# Fitting a nanobody to a PTS EIIA domain

A phenylalanine on a target loop is the landmark of this site, offering an aromatic surface near the hydrophobic side chains of a helix. The target is a PTS EIIA type-2 domain-containing protein from Bacillaceae, possibly just one domain of it, and the binder is a 125-residue nanobody. All structures and outcomes here are computed predictions, and none comes from an assay.

Target sequence: MNNLLNLTQIKLDQNLSSQQEVFELISQIAVDHGIANSKQEVIDGLKHREEESTTGFQDGFAIPHTQTSAITKPGIVVVSSNDGIEWESLDEKPARFFISLLIPEEEVGTTHIKALASLSRMLIHDDKREKLLNAESADTVYETINEALNQ

Starting nanobody: EVQLLESGGGLVQPGGSLRLSCAASGRTFSIDIMGWFRQAPGKGREFVATINWLIDYPYYGDSVKGRFTISRDNSKNTAYLQMNSLRAEDTAVYYCAANRYFTWGKIKESKVDYWGQGTQVTVSS

Here is the predicted structure of the unmutated complex.
Amino acid sequence: MNNLLNLTQIKLDQNLSSQQEVFELISQIAVDHGIANSKQEVIDGLKHREEESTTGFQDGFAIPHTQTSAITKPGIVVVSSNDGIEWESLDEKPARFFISLLIPEEEVGTTHIKALASLSRMLIHDDKREKLLNAESADTVYETINEALNQ
Amino acid sequence: EVQLLESGGGLVQPGGSLRLSCAASGRTFSIDIMGWFRQAPGKGREFVATINWLIDYPYYGDSVKGRFTISRDNSKNTAYLQMNSLRAEDTAVYYCAANRYFTWGKIKESKVDYWGQGTQVTVSS
Repeated sequence: MNNLLNLTQIKLDQNLSSQQEVFELISQIAVDHGIANSKQEVIDGLKHREEESTTGFQDGFAIPHTQTSAITKPGIVVVSSNDGIEWESLDEKPARFFISLLIPEEEVGTTHIKALASLSRMLIHDDKREKLLNAESADTVYETINEALNQ
Repeated sequence: EVQLLESGGGLVQPGGSLRLSCAASGRTFSIDIMGWFRQAPGKGREFVATINWLIDYPYYGDSVKGRFTISRDNSKNTAYLQMNSLRAEDTAVYYCAANRYFTWGKIKESKVDYWGQGTQVTVSS
């Protein structure tokens, strides 16, 4: 699972105040990097998917993800927020670290499943969550996530 | 498309154990979550447990945590619910449930994609 994430797809310590703003930033980064060709369709996809089942975990993590025709190549966008964002997380706490998986609609069953499993398996480990939360640079986040994707 | 078949229900004394099985068939590659709900007489369905099929991650309802264990056998497309230290209030019809959307915790009842037929568990002295 190579080439899903670049350093410029990681935006840490952003000033965000709502789920809508999180989805807007993720979608803008996706368009800016050629992952998607429509910001609004990515926003709508992330909203729709979140409504089916929350992606919020514990310790402020969530993995918002969607498959939509507006996504033209697989990609991961990482966003962290200075303020906690209201999210239906498993531990009932706000989310502030978002690892977003964006997959073209026609890539059914392989890249999506493998990437989602790798990211979620990383997040169930306390040491991985702490490393990401304490990261002082995008480089640390990039290396941690790429290590998980290549296991 | 996906069919769920429960087995293993029955009559057991308080403090006893039972193991439920739920075999999935059909398009099982589309399932991310399997789990169990239960319905006591005159009550709505209550969430019991789920297992995230992708990462083998379990989640339990408060009333059963520590007493029940959910697991899976990948080769048989089967989820198991080991029920220990059974109590009279565990008496219910137990329904297998499955969903195609990833989640960390419980499936909302209204979002379940596939239901089994149910198996009766009766705990009485």

Residues are numbered sequentially along each chain, without an antibody numbering scheme. The landmark is target F57, and the nearby helical face carries I113, L116, A117, S120, R121, L123 and I124. Charged target residues R49, E52 and E88 also line the site. Every substitution is in the binder, and each design is built on and compared with the best design so far, initially the starting nanobody.

## 1. Positions 55, 102 and 104

What happens with I55->T in CDR2, plus F102->Y and W104->L in CDR3?

Result: The combination is predicted to weaken binding greatly. Beforehand, binder I55 rests on target A117, S120 and R121, binder F102 on target I63, L116 and S120, and binder W104 against a patch including target F57 and L123. The new design has no reliable pose. Added hydroxyls and a smaller side chain at 104 may suit this largely nonpolar surface poorly, but their effects cannot be separated.

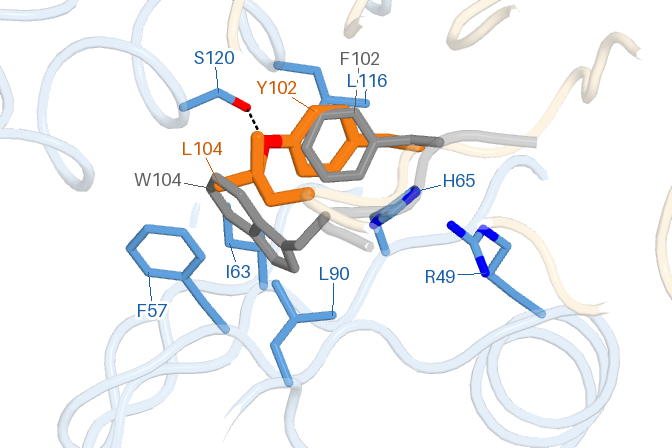
W104->L and F102->Y near target R49, F57, I63, L116 and S120, with old side chains gray, new ones orange and target residues blue. In every panel, a dashed line is a polar contact in that particular model; the description keeps to bonds found in a majority of the models.

## 2. Positions 32 and 110

How does the nanobody fare with D32->K in CDR1 and S110->D in CDR3?

Result: The pair is expected to help, and both are carried forward. Neither position touches the target steadily, before or after. Elsewhere, binder T103 gains a hydrogen bond to the backbone of target T54. The effect may be indirect, through loop shape or charge distribution.

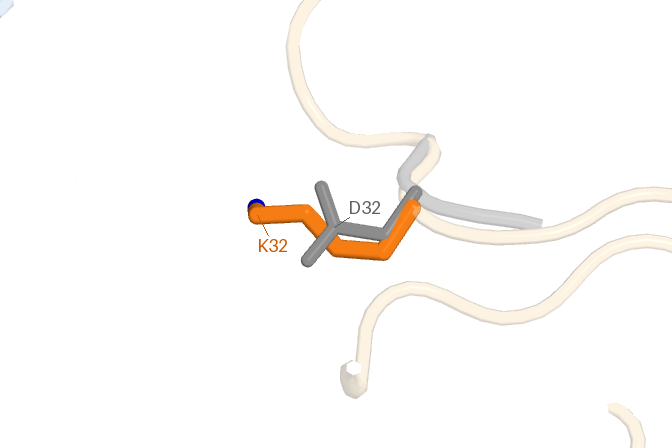
D32->K, with no target residue close enough to be drawn.

## 3. Positions 29, 99 and 113

What follows from F29->S in CDR1 with N99->H and D113->N in CDR3?

Result: This design is predicted to strengthen binding and becomes the best design so far. Where binder N99 had no steady contact, histidine lies against target S53 and hydrogen-bonds to it. Binder positions 29 and 113 still make no lasting contact. Binder Y57 gains packing on target L90, while binder F102 leaves target H65 and binder K111 loses its salt bridge to target E52. The histidine is a plausible contributor, though it is not tested alone.

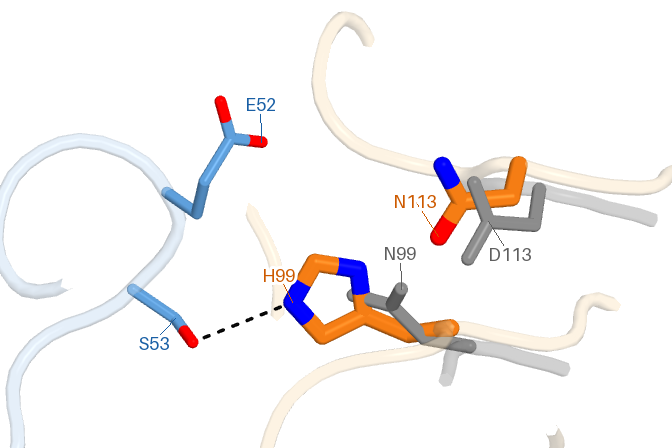
N99->H and D113->N, shown with target E52 and S53.

## 4. Positions 54, 103 and 105

What is the effect of L54->R in CDR2 with T103->V and G105->V in CDR3?

Result: These substitutions are predicted to be strongly deleterious. Binder L54 covers target I113, L116 and A117 and makes a backbone hydrogen bond to target R121, whereas arginine keeps only I113. Binder V103 lacks threonine's hydroxyl, and the bond to target T54 disappears. Binder V105 packs more closely on target L90, but binder I55 loses target S120 and R121. A charge on the helix's nonpolar face may be part of the cost.

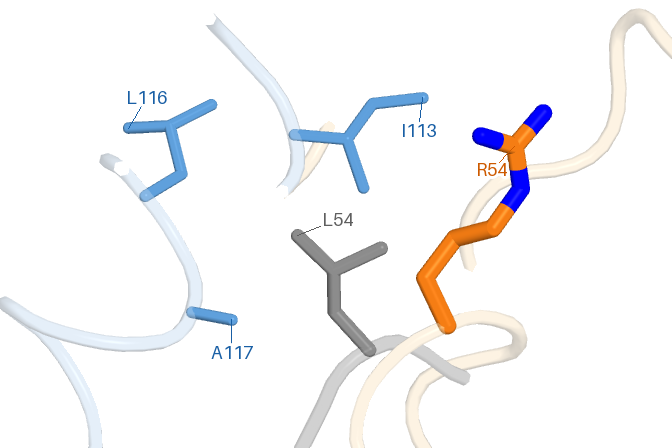
L54->R beside target I113, L116 and A117.

## 5. Position 55

What does I55->Y in CDR2 do on its own?

Result: It is expected to hurt badly. Tyrosine retains isoleucine's contacts with target S120 and I124 but gives up A117 and R121. Neighboring binder L54 loses target L116 and its backbone bond to target R121. The ring seems too bulky to sit close to the helix, and a restored salt bridge from binder K111 to target E52 does not compensate.

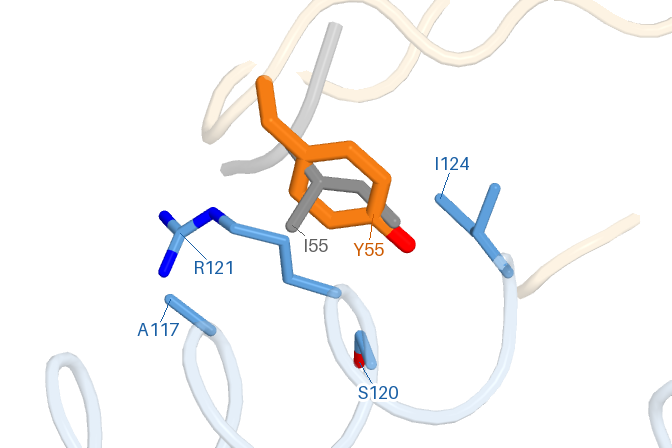
I55->Y beside target A117, S120, R121 and I124.

## 6. Position 57

How does Y57->A in CDR2 affect the design?

Result: Binding is predicted to weaken. Binder Y57 packs against target F57, L90 and I124, while alanine reaches none of them steadily. The ring probably matters because it spans nonpolar side chains from both the loops and the helix.

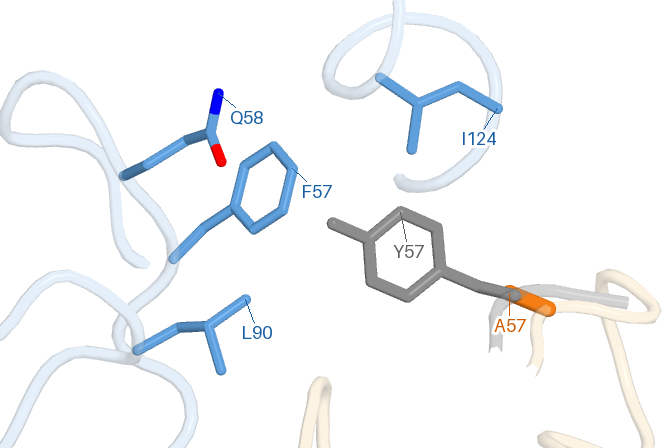
Y57->A near target F57, Q58, L90 and I124.

## 7. Positions 57 and 108

What about Y57->Q in CDR2 together with K108->N in CDR3?

Result: The pair is predicted to be deleterious. Glutamine only grazes target I124 and loses the tyrosine's contacts with target F57 and L90. Binder N108, shorter and neutral, gives up the lysine's salt bridge to target E88. Either loss could contribute.

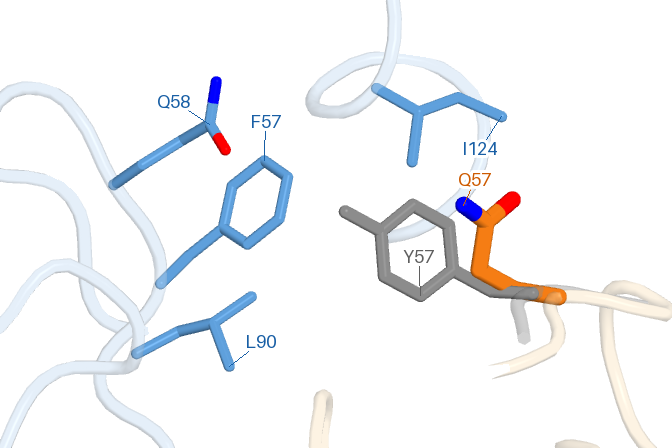
Y57->Q near target F57, Q58, L90 and I124.

## 8. Positions 101 and 104

What comes of Y101->G and W104->D, both in CDR3?

Result: Together they are expected to hurt severely. Binder Y101 had lain against target R49 and E52. Binder W104 had hydrogen-bonded to the backbone of target T55 and packed on T55, F57, I63, L90, S120 and L123. No dependable pose emerges, plausibly because glycine offers no side chain and aspartate brings charge to a mostly hydrophobic patch.

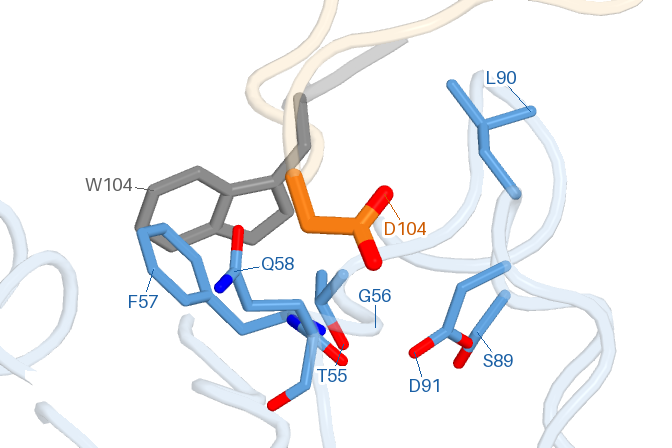
W104->D among target T55, G56, F57, Q58 and L90.

## 9. Position 57

What does the single substitution Y57->N in CDR2 bring?

Result: It is expected to hurt. Asparagine keeps contact with target I124 but not F57 or L90, and binder L54 loses its backbone bond to target R121. As with alanine and glutamine, the side chain appears unable to cover the surface that tyrosine does.

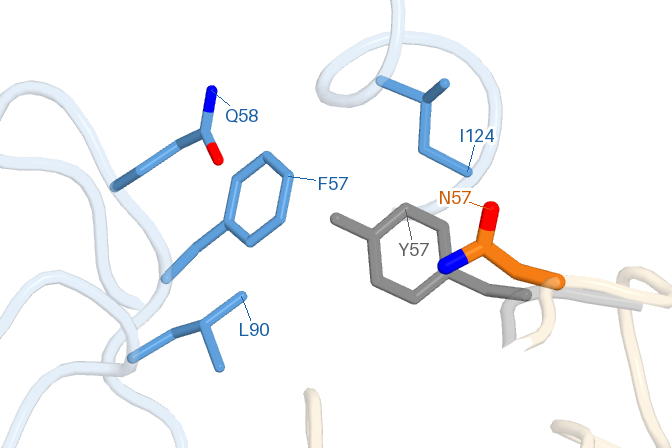
Y57->N near target F57, Q58, L90 and I124.

## 10. Positions 57 and 59

How do Y57->P and Y59->T in CDR2 fare together?

Result: The prediction is for much weaker binding. Both binder tyrosines had packed on target L90, with Y57 also reaching target F57 and I124. The design cannot be placed with confidence. Removing both rings may strip this edge of the interface, and proline could also distort the backbone.

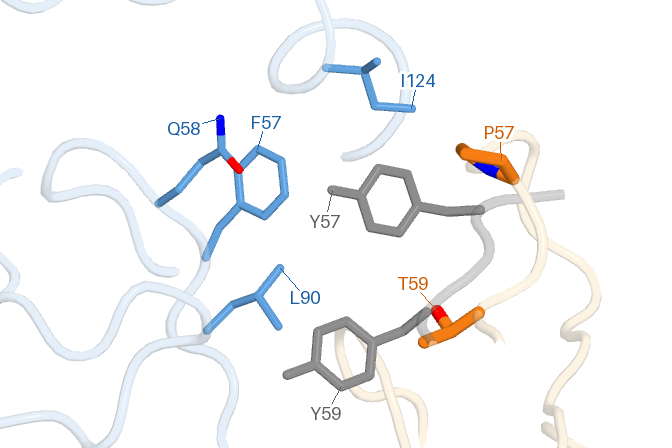
Y57->P and Y59->T near target F57, Q58, L90 and I124.

## 11. Position 99

What changes with H99->Y in CDR3?

Result: The substitution is predicted to be deleterious. Tyrosine still packs on target S53, but its hydrogen bond goes to the backbone of target E52 instead. Binder Y57 loses target L90 and binder T103 loses target S53, although binder F102 regains target H65. The smaller histidine ring seems the better fit here.

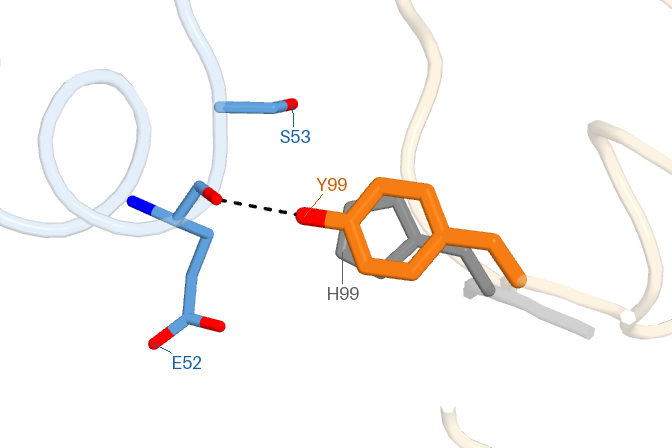
H99->Y beside target E52 and S53.

## 12. Positions 101 and 111

What is the outcome of Y101->D with K111->G in CDR3?

Result: This pair is predicted to weaken binding sharply. Aspartate keeps the tyrosine's contact with target R49 but puts a negative charge close to target E52. Glycine removes the binder lysine that lay against that same glutamate, and binder H99 loses its packing on target S53. Repulsion and lost packing probably add up.

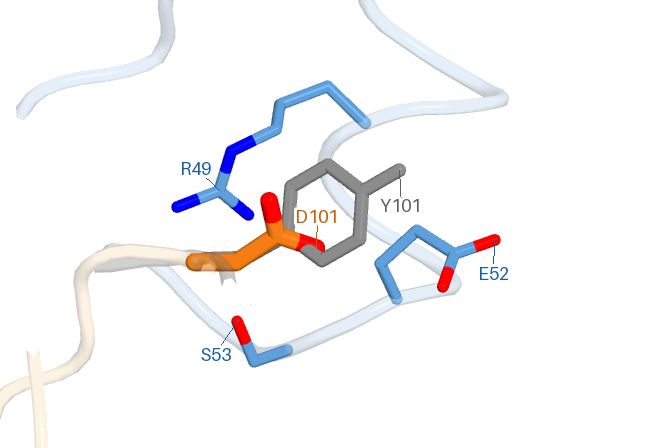
Y101->D beside target R49, E52 and S53.

## 13. Positions 54, 57 and 101

What happens when L54->V and Y57->D in CDR2 join Y101->W in CDR3?

Result: The set is predicted to be highly deleterious. The original binder residues touched the target helix, the F57 patch and the R49 and E52 pair, respectively, and the new design yields no trustworthy pose. Losing the ring at binder position 57 is a likely factor, given the earlier designs, but valine and tryptophan cannot be judged individually.

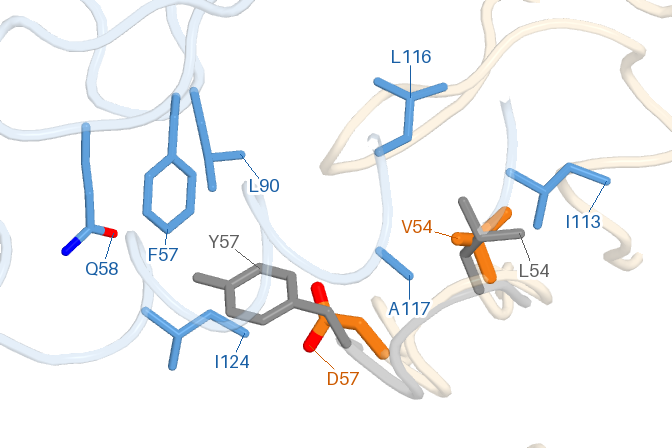
L54->V and Y57->D near target F57, L90, I113, L116, A117 and I124.

## 14. Position 103

How does the design respond to T103->G in CDR3?

Result: The substitution is predicted to be beneficial and is carried forward. Glycine only brushes target R49, giving up threonine's packing on target S53 and its bond to the backbone of target T54. Binder K32 now reaches target I113, H99 reaches target E52, and F102 reaches target A117. Meanwhile binder L54 loses target L116, I55 loses target S120, and F102 loses its backbone bond to target S53. This trade does not clearly explain the gain, though glycine's flexibility may let the loop settle more comfortably.

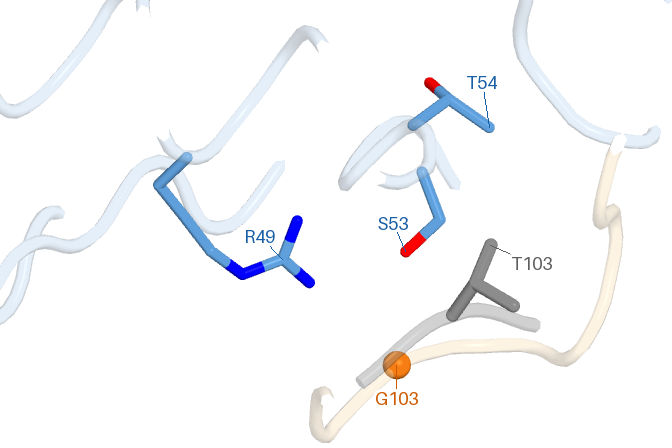
T103->G near target R49, S53 and T54.

## 15. Positions 99, 101 and 108

What do H99->Y, Y101->H and K108->Y in CDR3 do together?

Result: They are expected to hurt considerably. Binder Y99 bonds to the backbone of target E52 but loses histidine's packing and its bond to target S53. Binder H101 keeps target E52 and loses R49. At binder position 108, a neutral hydrogen bond replaces the salt bridge to target E88. Since H99->Y is unfavorable alone, it probably explains part of the drop.

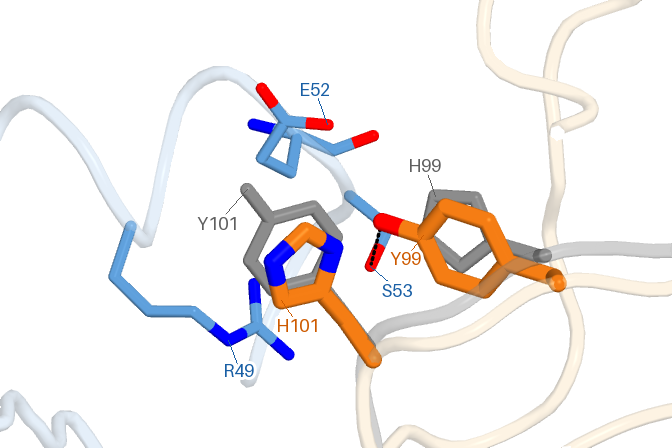
H99->Y and Y101->H beside target R49, E52 and S53.

## 16. Positions 54, 102 and 104

What results from L54->M in CDR2 with F102->L and W104->F in CDR3?

Result: A large weakening of binding is predicted. The pose shifts, and binder M54 merely skims target A117 and R121, losing leucine's hold on target I113. Binder L102 retains only target L116. Binder F104 touches target F57 and I124 but lacks the indole NH, and the bond to the backbone of target T55 is gone. All the replacements are hydrophobic, which suggests that shape and hydrogen bonding matter too.

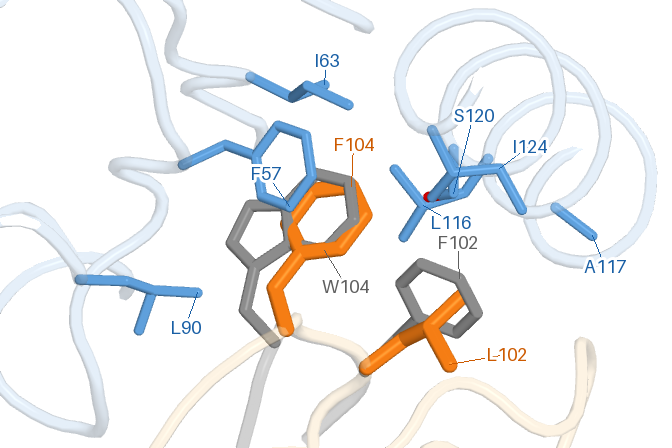
W104->F and F102->L among target F57, I63, L90, L116, A117, S120 and I124.

## What this target wants from a binder

Design 14 is the best overall, with a confidently modelled interface and much stronger predicted binding than the start. It carries F29->S, D32->K, N99->H, T103->G, S110->D and D113->N.

Final nanobody: EVQLLESGGGLVQPGGSLRLSCAASGRTSSIKIMGWFRQAPGKGREFVATINWLIDYPYYGDSVKGRFTISRDNSKNTAYLQMNSLRAEDTAVYYCAAHRYFGWGKIKEDKVNYWGQGTQVTVSS

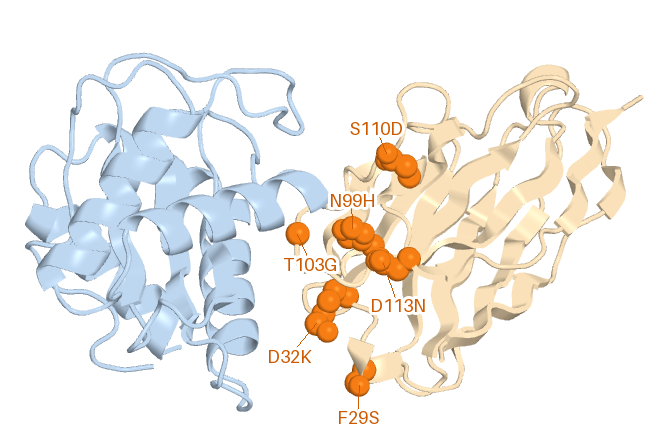
The whole final complex, with the target pale blue, the binder pale orange and side chains that differ from the start as orange spheres.

The predictions favor an aromatic core, with binder W104 on the patch around target F57, binder F102 against the helix, and binder Y57 spanning target F57, L90 and I124. Binder Y59 adds cover on target L90, while aliphatic L54 and I55 suit the helical face. Among these positions, only 55 and 57 are tested singly.

Around that core, the predictions favor binder H99 at target S53, Y101 across target R49 and E52, and glycine at 103. In the final model, binder K108 and K111 form salt bridges with target E88 and E52, and binder K106 bonds to the backbone of target E88 and S89.

The predictions argue against tyrosine at binder positions 55 and 99, and against small or polar replacements for Y57. With less certainty, since these substitutions come in groups, they also disfavor shrinking F102 or W104, placing charge on the nonpolar patches, and putting an acidic side chain beside target E52.